# Designing a nanobody against Leptospira FlgN

A helical surface rich in charged and polar side chains is hard to grip, because those groups are already well served by water. A binder must replace the hydrogen bonds it displaces and find enough nonpolar surface to bury. The target here is the flagellar protein FlgN from Leptospira, and the binder is a nanobody.

Target sequence: MSILPSKHLNSMEDKLASLYQGKLSLLDELISLQKRQLEVLGFGDGEGAAKLESKNSDLVEKMRSLDRKIAQLEESAPQSLNIIRLSDEMFQKLEESRELNSKVGDKMEEILHEYRKELNQVQVKIQLKKFLTHRKQDWKTGTC

Starting nanobody: EVQLVESGGGLVQAGGSLRLSCVASGIDVDLRDMAWYRQPPGNERDWVATIDDDVIAYADSVKGRFTVSRDNAKNTLYLQMNSLEPEDTATYYCWDFDNNIWGQGTLVTVSS

The two are predicted to dock like this:
């Protein structure tokens, strides 16, 4: 008798394993996108980063859908070596994604800091130009 | 009674393509969470792909080469397999999560 397909064995385990494997695949895709996001942020490509963030959000929503079913099955599914292995792998990928997300946040902060610095310099130059233009007009009229 | 029948397996050269079909009866394929699995000769079954509502996920070994789709008019789940490699040799099964029902499988042999 083959383990696959089997009506006596592992139906709830098989369902849970399939959902874990699906989530692992989505996590790998998210990690790949987060690495690309760090790369485009390194080049200052804000539009590219926004497109990647939208794709990240889509993946998170897909994983949230799987998580609801996973949570329901975990209450009653047996703990097997296969389920423990998949859970450990999922935990490792979640930790990696969390670390990458932190790095993305740090890079965004760095880029925003440089934009604020440039904007302040531009605003200072605009105010100085307005001041010099006003002073030039007063001087040109010669009333002093 | 719910039944799943896989077909489309056969012998194909490496680099070739096959489309597997999983014809369902007793359920609407469109409304089901389903998966493709495969069992290589002498090995345990491997997950290939999951389709859960609008979510489709693939095993890394097949991503970019395999595509899951549904044809609601024919009540059929498909697995399009491109760029086949000898490592893809296996019996392929479709699976209905909600009813815990497997098909009988269809054999795919990829020769070098």
């Amino acid at each position: 008798m083959s383990i696959l397909p089997s009506k006596h064995l592992n139906s709830m385990e098989d369902k849970l394993a399939s959902l874990y494997q699906g989530k692992l695949s989505l996590l790998d895709e998210l990690i790949s996108l987060q690495k690309r996001q760090l790369e485009v942020l390194g080049f200052g490509d804000g539009e590219g980063a926004a497109k990647l963030e939208s794709k990240n959000s889509d993946l998170v929503e897909k994983m949230r859908s799987l998580d609801r079913k996973i949570a329901q099955l975990e209450e009653s599914a047996p703990q097997s070596l296969n389920i423990i292995r998949l859970s450990d792998e999922m935990f490792q990928k979640l930790e990696e994604s969390r670390e990458l997300n932190s790095k993305v946040g740090d890079k965004m902060e760095e880029i925003l800091h440089e934009y604020r610095k440039e904007l302040n310099q531009v605003q200072v130059k605009i105010q100085l130009k307005k001041f010099l233009t006003h002073r030039k007009q007063d001087w040109k009229t010669g009333t002093c | 009674e719910v039944q799943l029948v896989e077909s489309g397996g056969g012998l194909v050269q490496a680099g070739g393509s096959l489309r597997l079909s999983c014809v369902a009866s007793g359920i609407d394929v469109d409304l089901r969470d389903m998966a493709w699995y495969r069992q290589p000769p002498g090995n345990e079954r491997d997950w290939v792909a999951t389709i859960d509502d609008d979510v489709i996920a693939y095993a890394d070994s097949v991503k970019g080469r395999f595509t899951v789709s549904r044809d609601n008019a024919k009540n059929t789940l498909y697995l399009q397999m491109n760029s086949l490699e000898p490592e893809d040799t296996a019996t392929y099964y479709c699976w209905d999560f909600d009813n815990n029902i497997w098909g009988q499988g269809t054999l795919v042999t990829v020769s070098s």

All structures are modelled, and computation alone decides whether a mutation strengthens, weakens or preserves binding. Numbering is sequential along each chain and follows no antibody scheme. Each round mutates the best nanobody so far, called the template. The first template has no reliably predicted position on FlgN.

## 1. Position 28

Threonine goes in place of the binder's Asp28, a CDR1 residue with no assignable contacts. Predicted recognition of the target is poorer, and the mutation is dropped. The variant also lacks a dependable pose, so contacts cannot explain the loss.

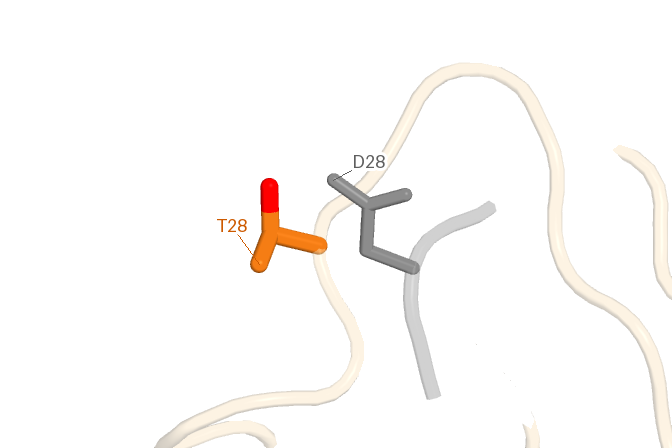
Threonine in place of binder Asp28, with the old side chain gray and the new one orange; target residues, blue in these close-ups, are too distant to be drawn. Dashes in these pictures mark polar contacts in a single prediction; the description keeps to bonds found in a majority of the models.

## 2. Position 57

Aspartate goes in place of Ala57 in CDR2, whose partners are likewise unknown. This is predicted to be detrimental to binding, and alanine stays. The docking remains too uncertain to suggest a cause.

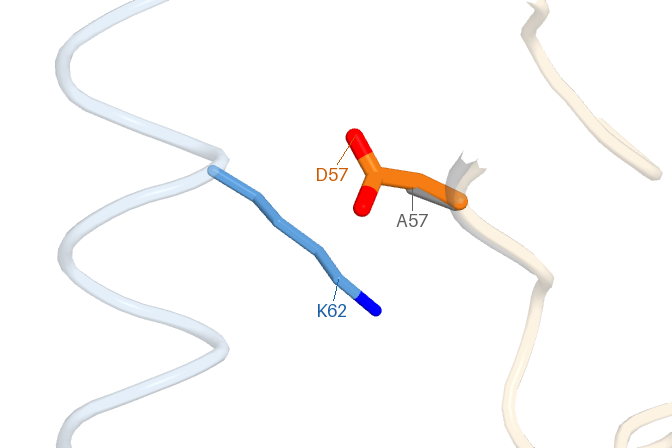
Aspartate in place of Ala57, with target Lys62 and the old binder laid onto the new pose.

## 3. Position 31

Aspartate goes in place of Leu31 in CDR1, again with no known contacts. Predicted affinity stays about level, and the template is unchanged. Asp31 finds no lasting partner on FlgN, which may be why its charge matters little.

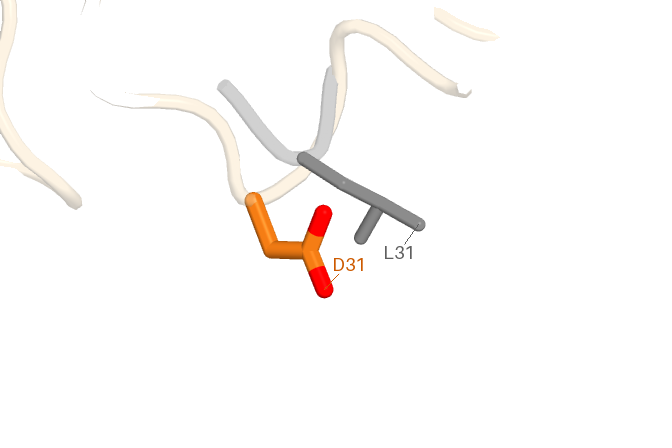
Aspartate in place of Leu31, with no target residue near enough to draw.

## 4. Positions 50, 52 and 57

CDR2, still without defined contacts, takes isoleucine in place of Thr50, valine in place of Asp52 and serine in place of Ala57. Computed binding is far better, and this variant becomes the template.

A defined interface appears. Ile50 rests on the target's Ser18 and Leu19, and Val52 on its Leu66 and the Lys69 side chain. Ser57 hydrogen-bonds to the backbone of target Gly22 and lies against that residue and Leu26. Two nonpolar side chains plausibly cover the leucines better than their polar predecessors, while serine fits the space a glycine leaves. No single mutation can take the credit.

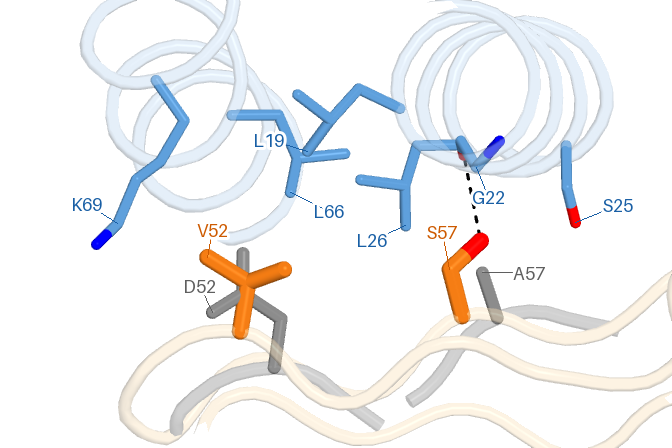
Valine in place of Asp52 and serine in place of Ala57, with target Leu19, Gly22, Leu26, Leu66 and Lys69.

## 5. Positions 97 and 100

CDR3 takes tryptophan in place of Phe97 and tyrosine in place of Asn100. Phe97 lies against target Lys15 and Leu19, its backbone hydrogen-bonding to the lysine, and Asn100 touches target Ser11. The pair greatly impairs predicted binding and is discarded. The pose becomes uncertain, perhaps because one or both larger side chains crowd the helix.

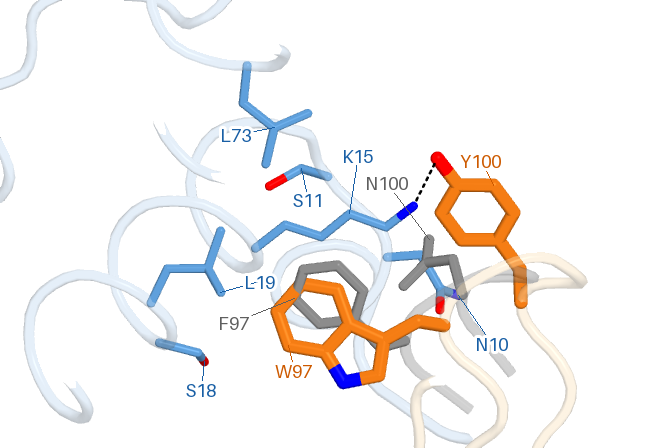
Tryptophan in place of Phe97 and tyrosine in place of Asn100, with target Ser11, Lys15, Ser18 and Leu19.

## 6. Positions 28 and 50

Threonine goes in place of both the binder's Asp28, which has no persistent contact, and Ile50, which covers target Ser18 and Leu19. Predicted recognition is much poorer, so the template stands. No dependable pose remains. Losing isoleucine's nonpolar bulk is a plausible cause, but Thr28 is also unfavorable alone in round 1.

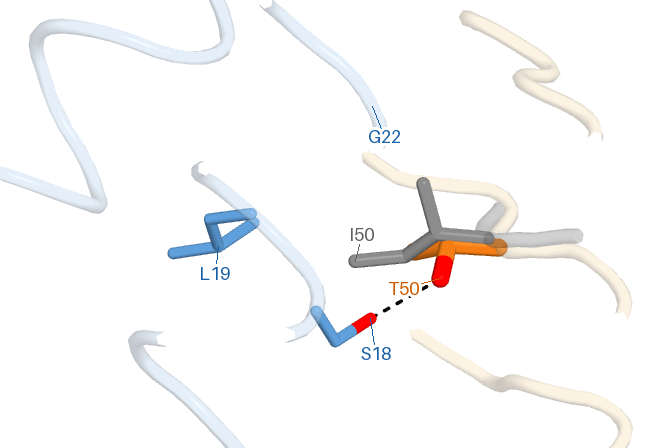
Threonine in place of Ile50, with target Ser18, Leu19 and Gly22.

## 7. Positions 32 and 50

Asparagine goes in place of Arg32, a CDR1 residue without a regular partner, and threonine in place of Ile50, which sits on target Ser18 and Leu19. The combination is predicted to be strongly detrimental and is rejected. Docking is again unresolved, and suspicion falls on Thr50, the mutation shared with round 6.

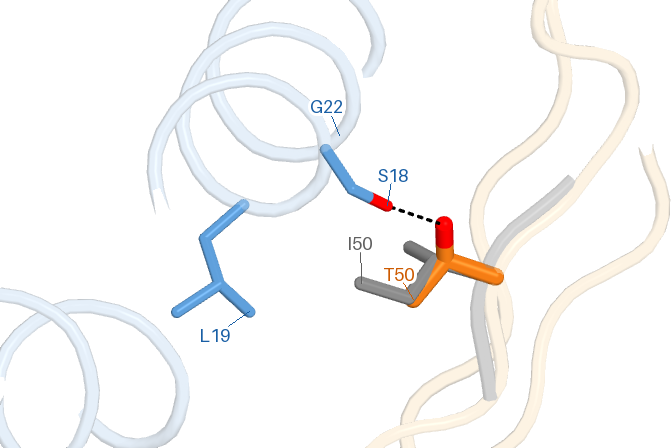
Threonine in place of Ile50, beside target Ser18, Leu19 and Gly22.

## 8. Position 58

Glutamate goes in place of Tyr58 in CDR2, whose backbone hydrogen-bonds to target Ser25. Predicted affinity rises, and Glu58 joins the template.

The backbone bond persists, and the glutamate adds no contact of its own. However, Ile50 now reaches target Gly22 and Leu66, and Val52 reaches target Leu19. The benefit may be indirect, with CDR2 seating more closely.

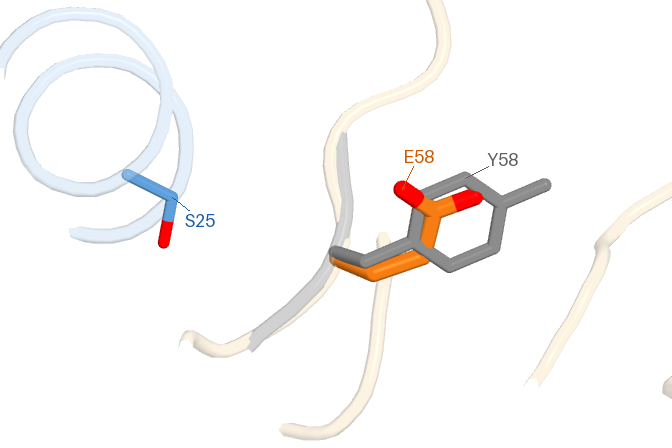
Glutamate in place of Tyr58, with target Ser25.

## 9. Positions 59 and 98

Valine goes in place of Ala59 in CDR2 and glutamate in place of Asp98 in CDR3, residues that only graze target Ser25 and Lys15 respectively. Computed binding is worse, and neither is kept. Both contacts stay marginal, while binder Lys63 comes to rest on target Ser25. These contacts do not account for the decline.

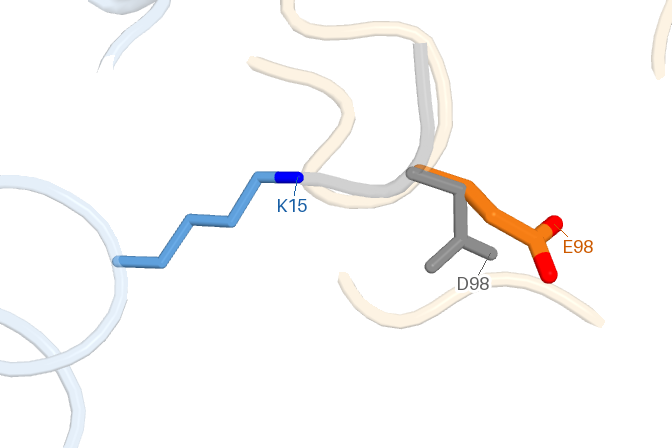
Glutamate in place of Asp98, with target Lys15.

## 10. Positions 31 and 97

Aspartate goes in place of Leu31, which has no stable contact, and methionine in place of Phe97, which lies on target Lys15, Ser18 and Leu19 and bonds to Lys15 through its backbone. The pair improves predicted binding, and both enter the template.

Asp31 still has no regular partner. Met97 keeps the packing on Lys15 and Leu19 but loses Ser18 and the hydrogen bond. Its flexible chain may fit better than a rigid ring, but the contacts show no clear gain, and Asp31 could contribute despite its neutrality on the starting nanobody.

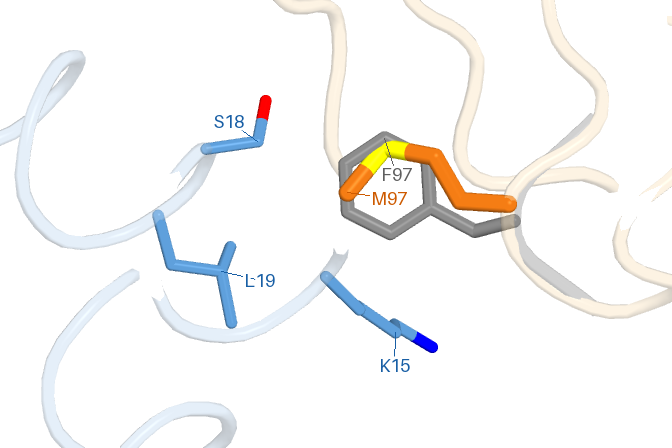
Methionine in place of Phe97, with target Lys15, Ser18 and Leu19.

## 11. Positions 53 and 57

CDR2 takes glutamate in place of Asp53, which forms a salt bridge with target Lys69, and aspartate in place of Ser57, which bonds to the target's Gly22 backbone and touches Leu26. Predicted recognition is far poorer, and both are dropped. The pose is no longer reliable. Asp57 is the likelier problem, since a carboxylate is costly to bury and cannot donate a hydrogen bond as serine can.

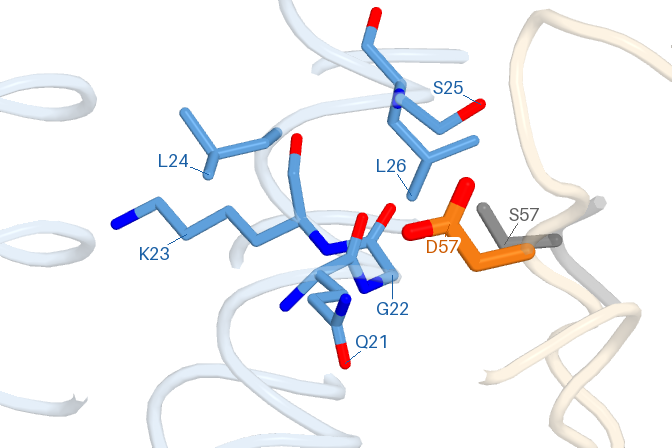
Aspartate in place of Ser57, with target Gly22, Ser25 and Leu26 and the variant laid onto the template's pose.

## 12. Positions 33, 50 and 97

Glutamine goes in place of both Asp33 and Met97, and threonine in place of Ile50. Asp33, in CDR1, forms salt bridges with target Lys15 and Lys69. Ile50 covers target Ser18 and Gly22, and Met97 covers target Lys15 and Leu19. The set is predicted to be highly detrimental and is discarded. The docking becomes uncertain, which could reflect the lost charge, the lost nonpolar surface or both.

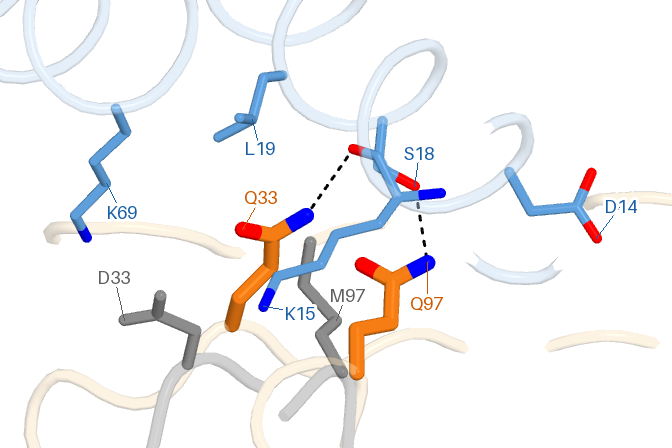
Glutamine in place of Met97 and Asp33, with target Lys15, Ser18, Leu19 and Lys69.

## 13. Positions 50 and 100

Threonine goes in place of Ile50, which rests on target Ser18 and Gly22, and aspartate in place of Asn100, which touches target Ser11. Predicted affinity falls steeply, and the template stands.

Thr50 only brushes Ser18, and Asp100 only brushes Ser11. In the binder's framework, Trp47 leaves target Ser18, and Asp60 leaves target Ser25 and Asp28. New bonds from binder Arg45 to target Asp14 and from the Met97 backbone to target Lys15 apparently cannot offset a looser center.

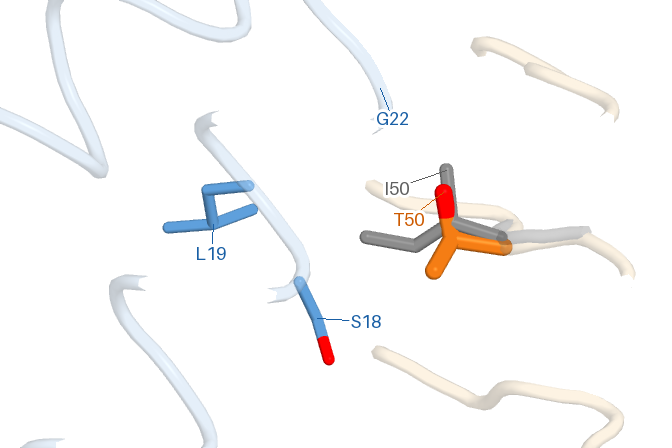
Threonine in place of Ile50, near target Ser18, Leu19 and Gly22.

## 14. Positions 50, 56 and 100

Threonine goes in place of both Ile50 and Ile56, and aspartate in place of Asn100. Ile50 meets target Ser18 and Gly22, Ile56 in CDR2 skims target Leu26, and Asn100 meets target Ser11. Computed binding is far worse, and none is retained.

Thr50 hydrogen-bonds to Ser18, Asp100 to Ser11 and the Met97 backbone to target Lys15, while Thr56 still skims Leu26. Yet binder Trp47 loses Ser18, and binder Ser57 and Asp60 lose their bonds to target Gly22 and Ser25. The new polar contacts seem a poor trade for close packing.

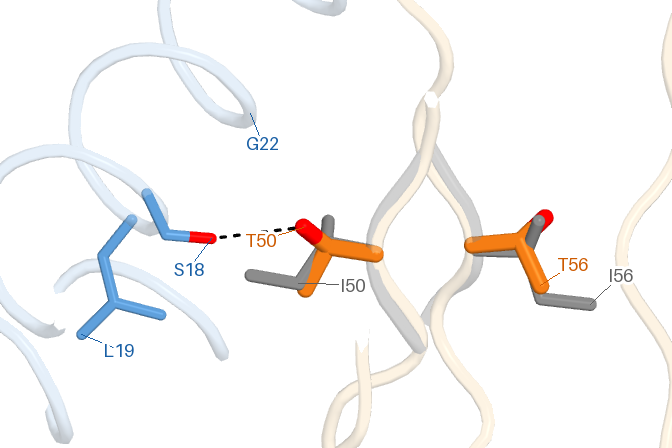
Threonine in place of Ile50 and Ile56, with target Ser18, Leu19 and Gly22.

## 15. Position 57

Leucine goes in place of Ser57, which hydrogen-bonds to the target's Gly22 backbone and lies against Gly22 and Leu26. This mutation alone severely impairs predicted binding, so serine stays.

Leu57 touches target Gly22, Leu26 and Leu66 but cannot make the hydrogen bond. The pose shifts, pulling binder Trp47 off target Ser18 and Val52 off target Leu19 and Leu66. The larger side chain probably acts as a wedge.

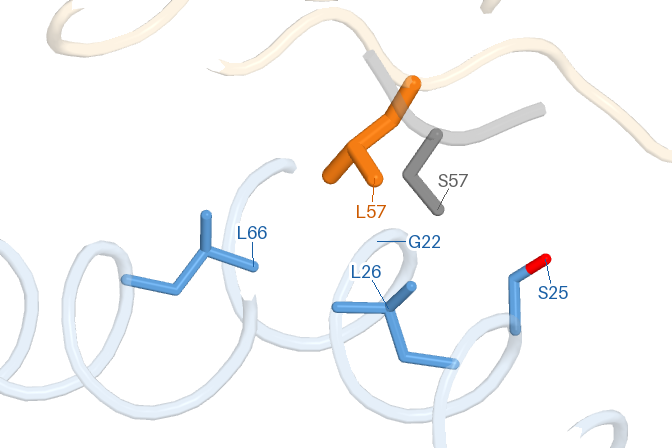
Leucine in place of Ser57, with target Gly22, Ser25, Leu26 and Leu66.

## 16. Position 53

Serine goes in place of Asp53, a salt-bridge partner of target Lys69. Predicted recognition is essentially intact, and the template keeps aspartate. Ser53 hardly reaches Lys69. At target Lys15, binder Asp98 loses a salt bridge and the Met97 backbone gains a hydrogen bond. Both lost bridges may be worth little, as is common for ion pairs competing with water.

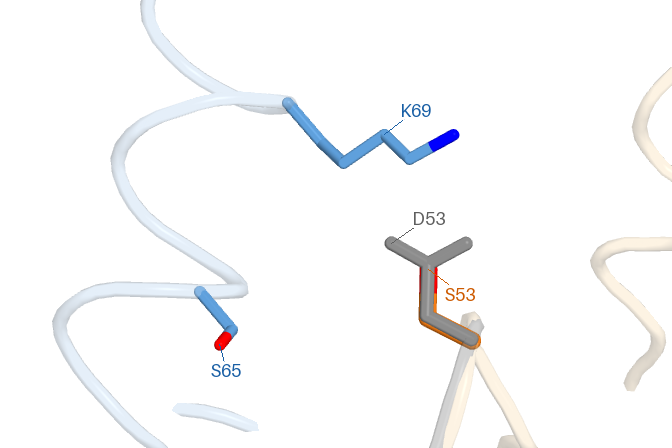
Serine in place of Asp53, with target Ser65 and Lys69.

## 17. Position 100

Tyrosine goes in place of Asn100, which touches target Ser11. The mutation is predicted to be roughly neutral and is not adopted. The ring extends the contact to target Met12 and Lys15 without evident benefit. This tolerance points to Trp97 as the trouble in round 5, although that template differs.

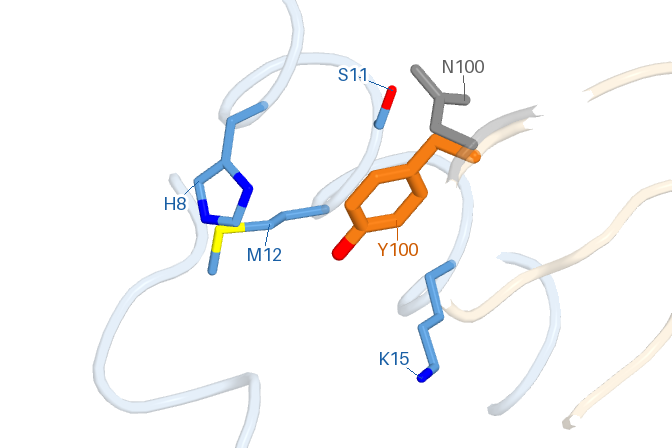
Tyrosine in place of Asn100, with target His8, Ser11, Met12 and Lys15.

## 18. Positions 33, 55 and 58

Tyrosine goes in place of Asp33, glutamate in place of Val55 and threonine in place of Glu58. Asp33 pairs with target Lys15 and Lys69, Val55 in CDR2 rests on target Lys62 and Leu66, and the Glu58 backbone bonds to target Ser25. Predicted affinity falls sharply, and all three are rejected. No trustworthy pose remains. Removing a doubly paired charge and placing a carboxylate against leucine are both plausible causes.

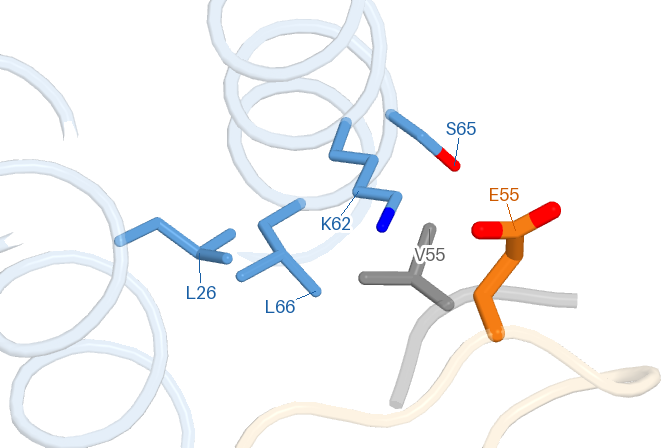
Glutamate in place of Val55, with target Leu26, Lys62, Ser65 and Leu66 and the variant laid onto the template's pose.

## The resulting design

The best design is the template from round 10, carrying Asp31, Ile50, Val52, Ser57, Glu58 and Met97. It has a confidently modelled interface and is predicted to bind far better than the starting nanobody.

Final nanobody: EVQLVESGGGLVQAGGSLRLSCVASGIDVDDRDMAWYRQPPGNERDWVAIIVDDVISEADSVKGRFTVSRDNAKNTLYLQMNSLEPEDTATYYCWDMDNNIWGQGTLVTVSS

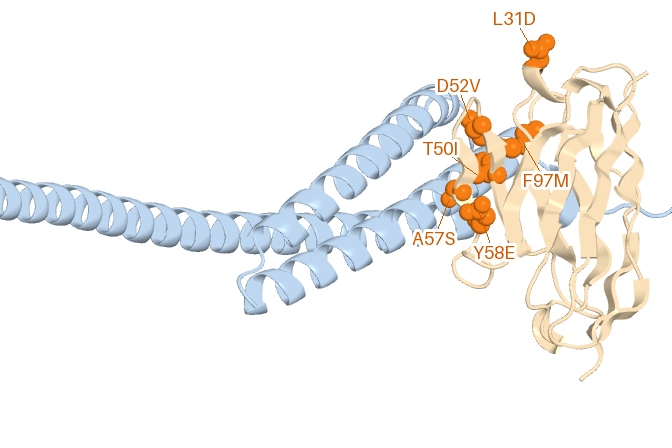
The final complex, with the target pale blue, the binder pale orange and side chains that differ from the start as orange spheres.

## What FlgN wants from a binder

The predictions favor a nonpolar center of moderate-sized side chains. Binder Ile50 covers target Ser18 and Gly22, Val52 and Val55 share target Leu66, and Met97 lies across target Lys15 and Leu19. Binder Trp47 and Trp95 extend this packing along the helix, though neither is tested. Position 57 appears to need a small hydrogen-bond donor facing the target's Gly22 backbone, and serine serves best among those tried.

Polar contacts surround that center. Binder Asp33 pairs with target Lys15 and Lys69 and is worth keeping, although it is never mutated alone. The Glu58 backbone, Asp60 and Lys63 of the binder all bond to target Ser25, and Lys63 also pairs with target Glu29. Glutamate is favored over tyrosine at position 58, while position 53 tolerates serine and position 100 tolerates tyrosine.

The predictions argue against leucine or aspartate at position 57 and, less directly, tryptophan at 97. They also disfavor threonine at 50, since every variant that restores it fares far worse, albeit always alongside other mutations. Extra contacts at the edge are not expected to repay a disturbed fit around the target's Ser18, Leu19 and Gly22.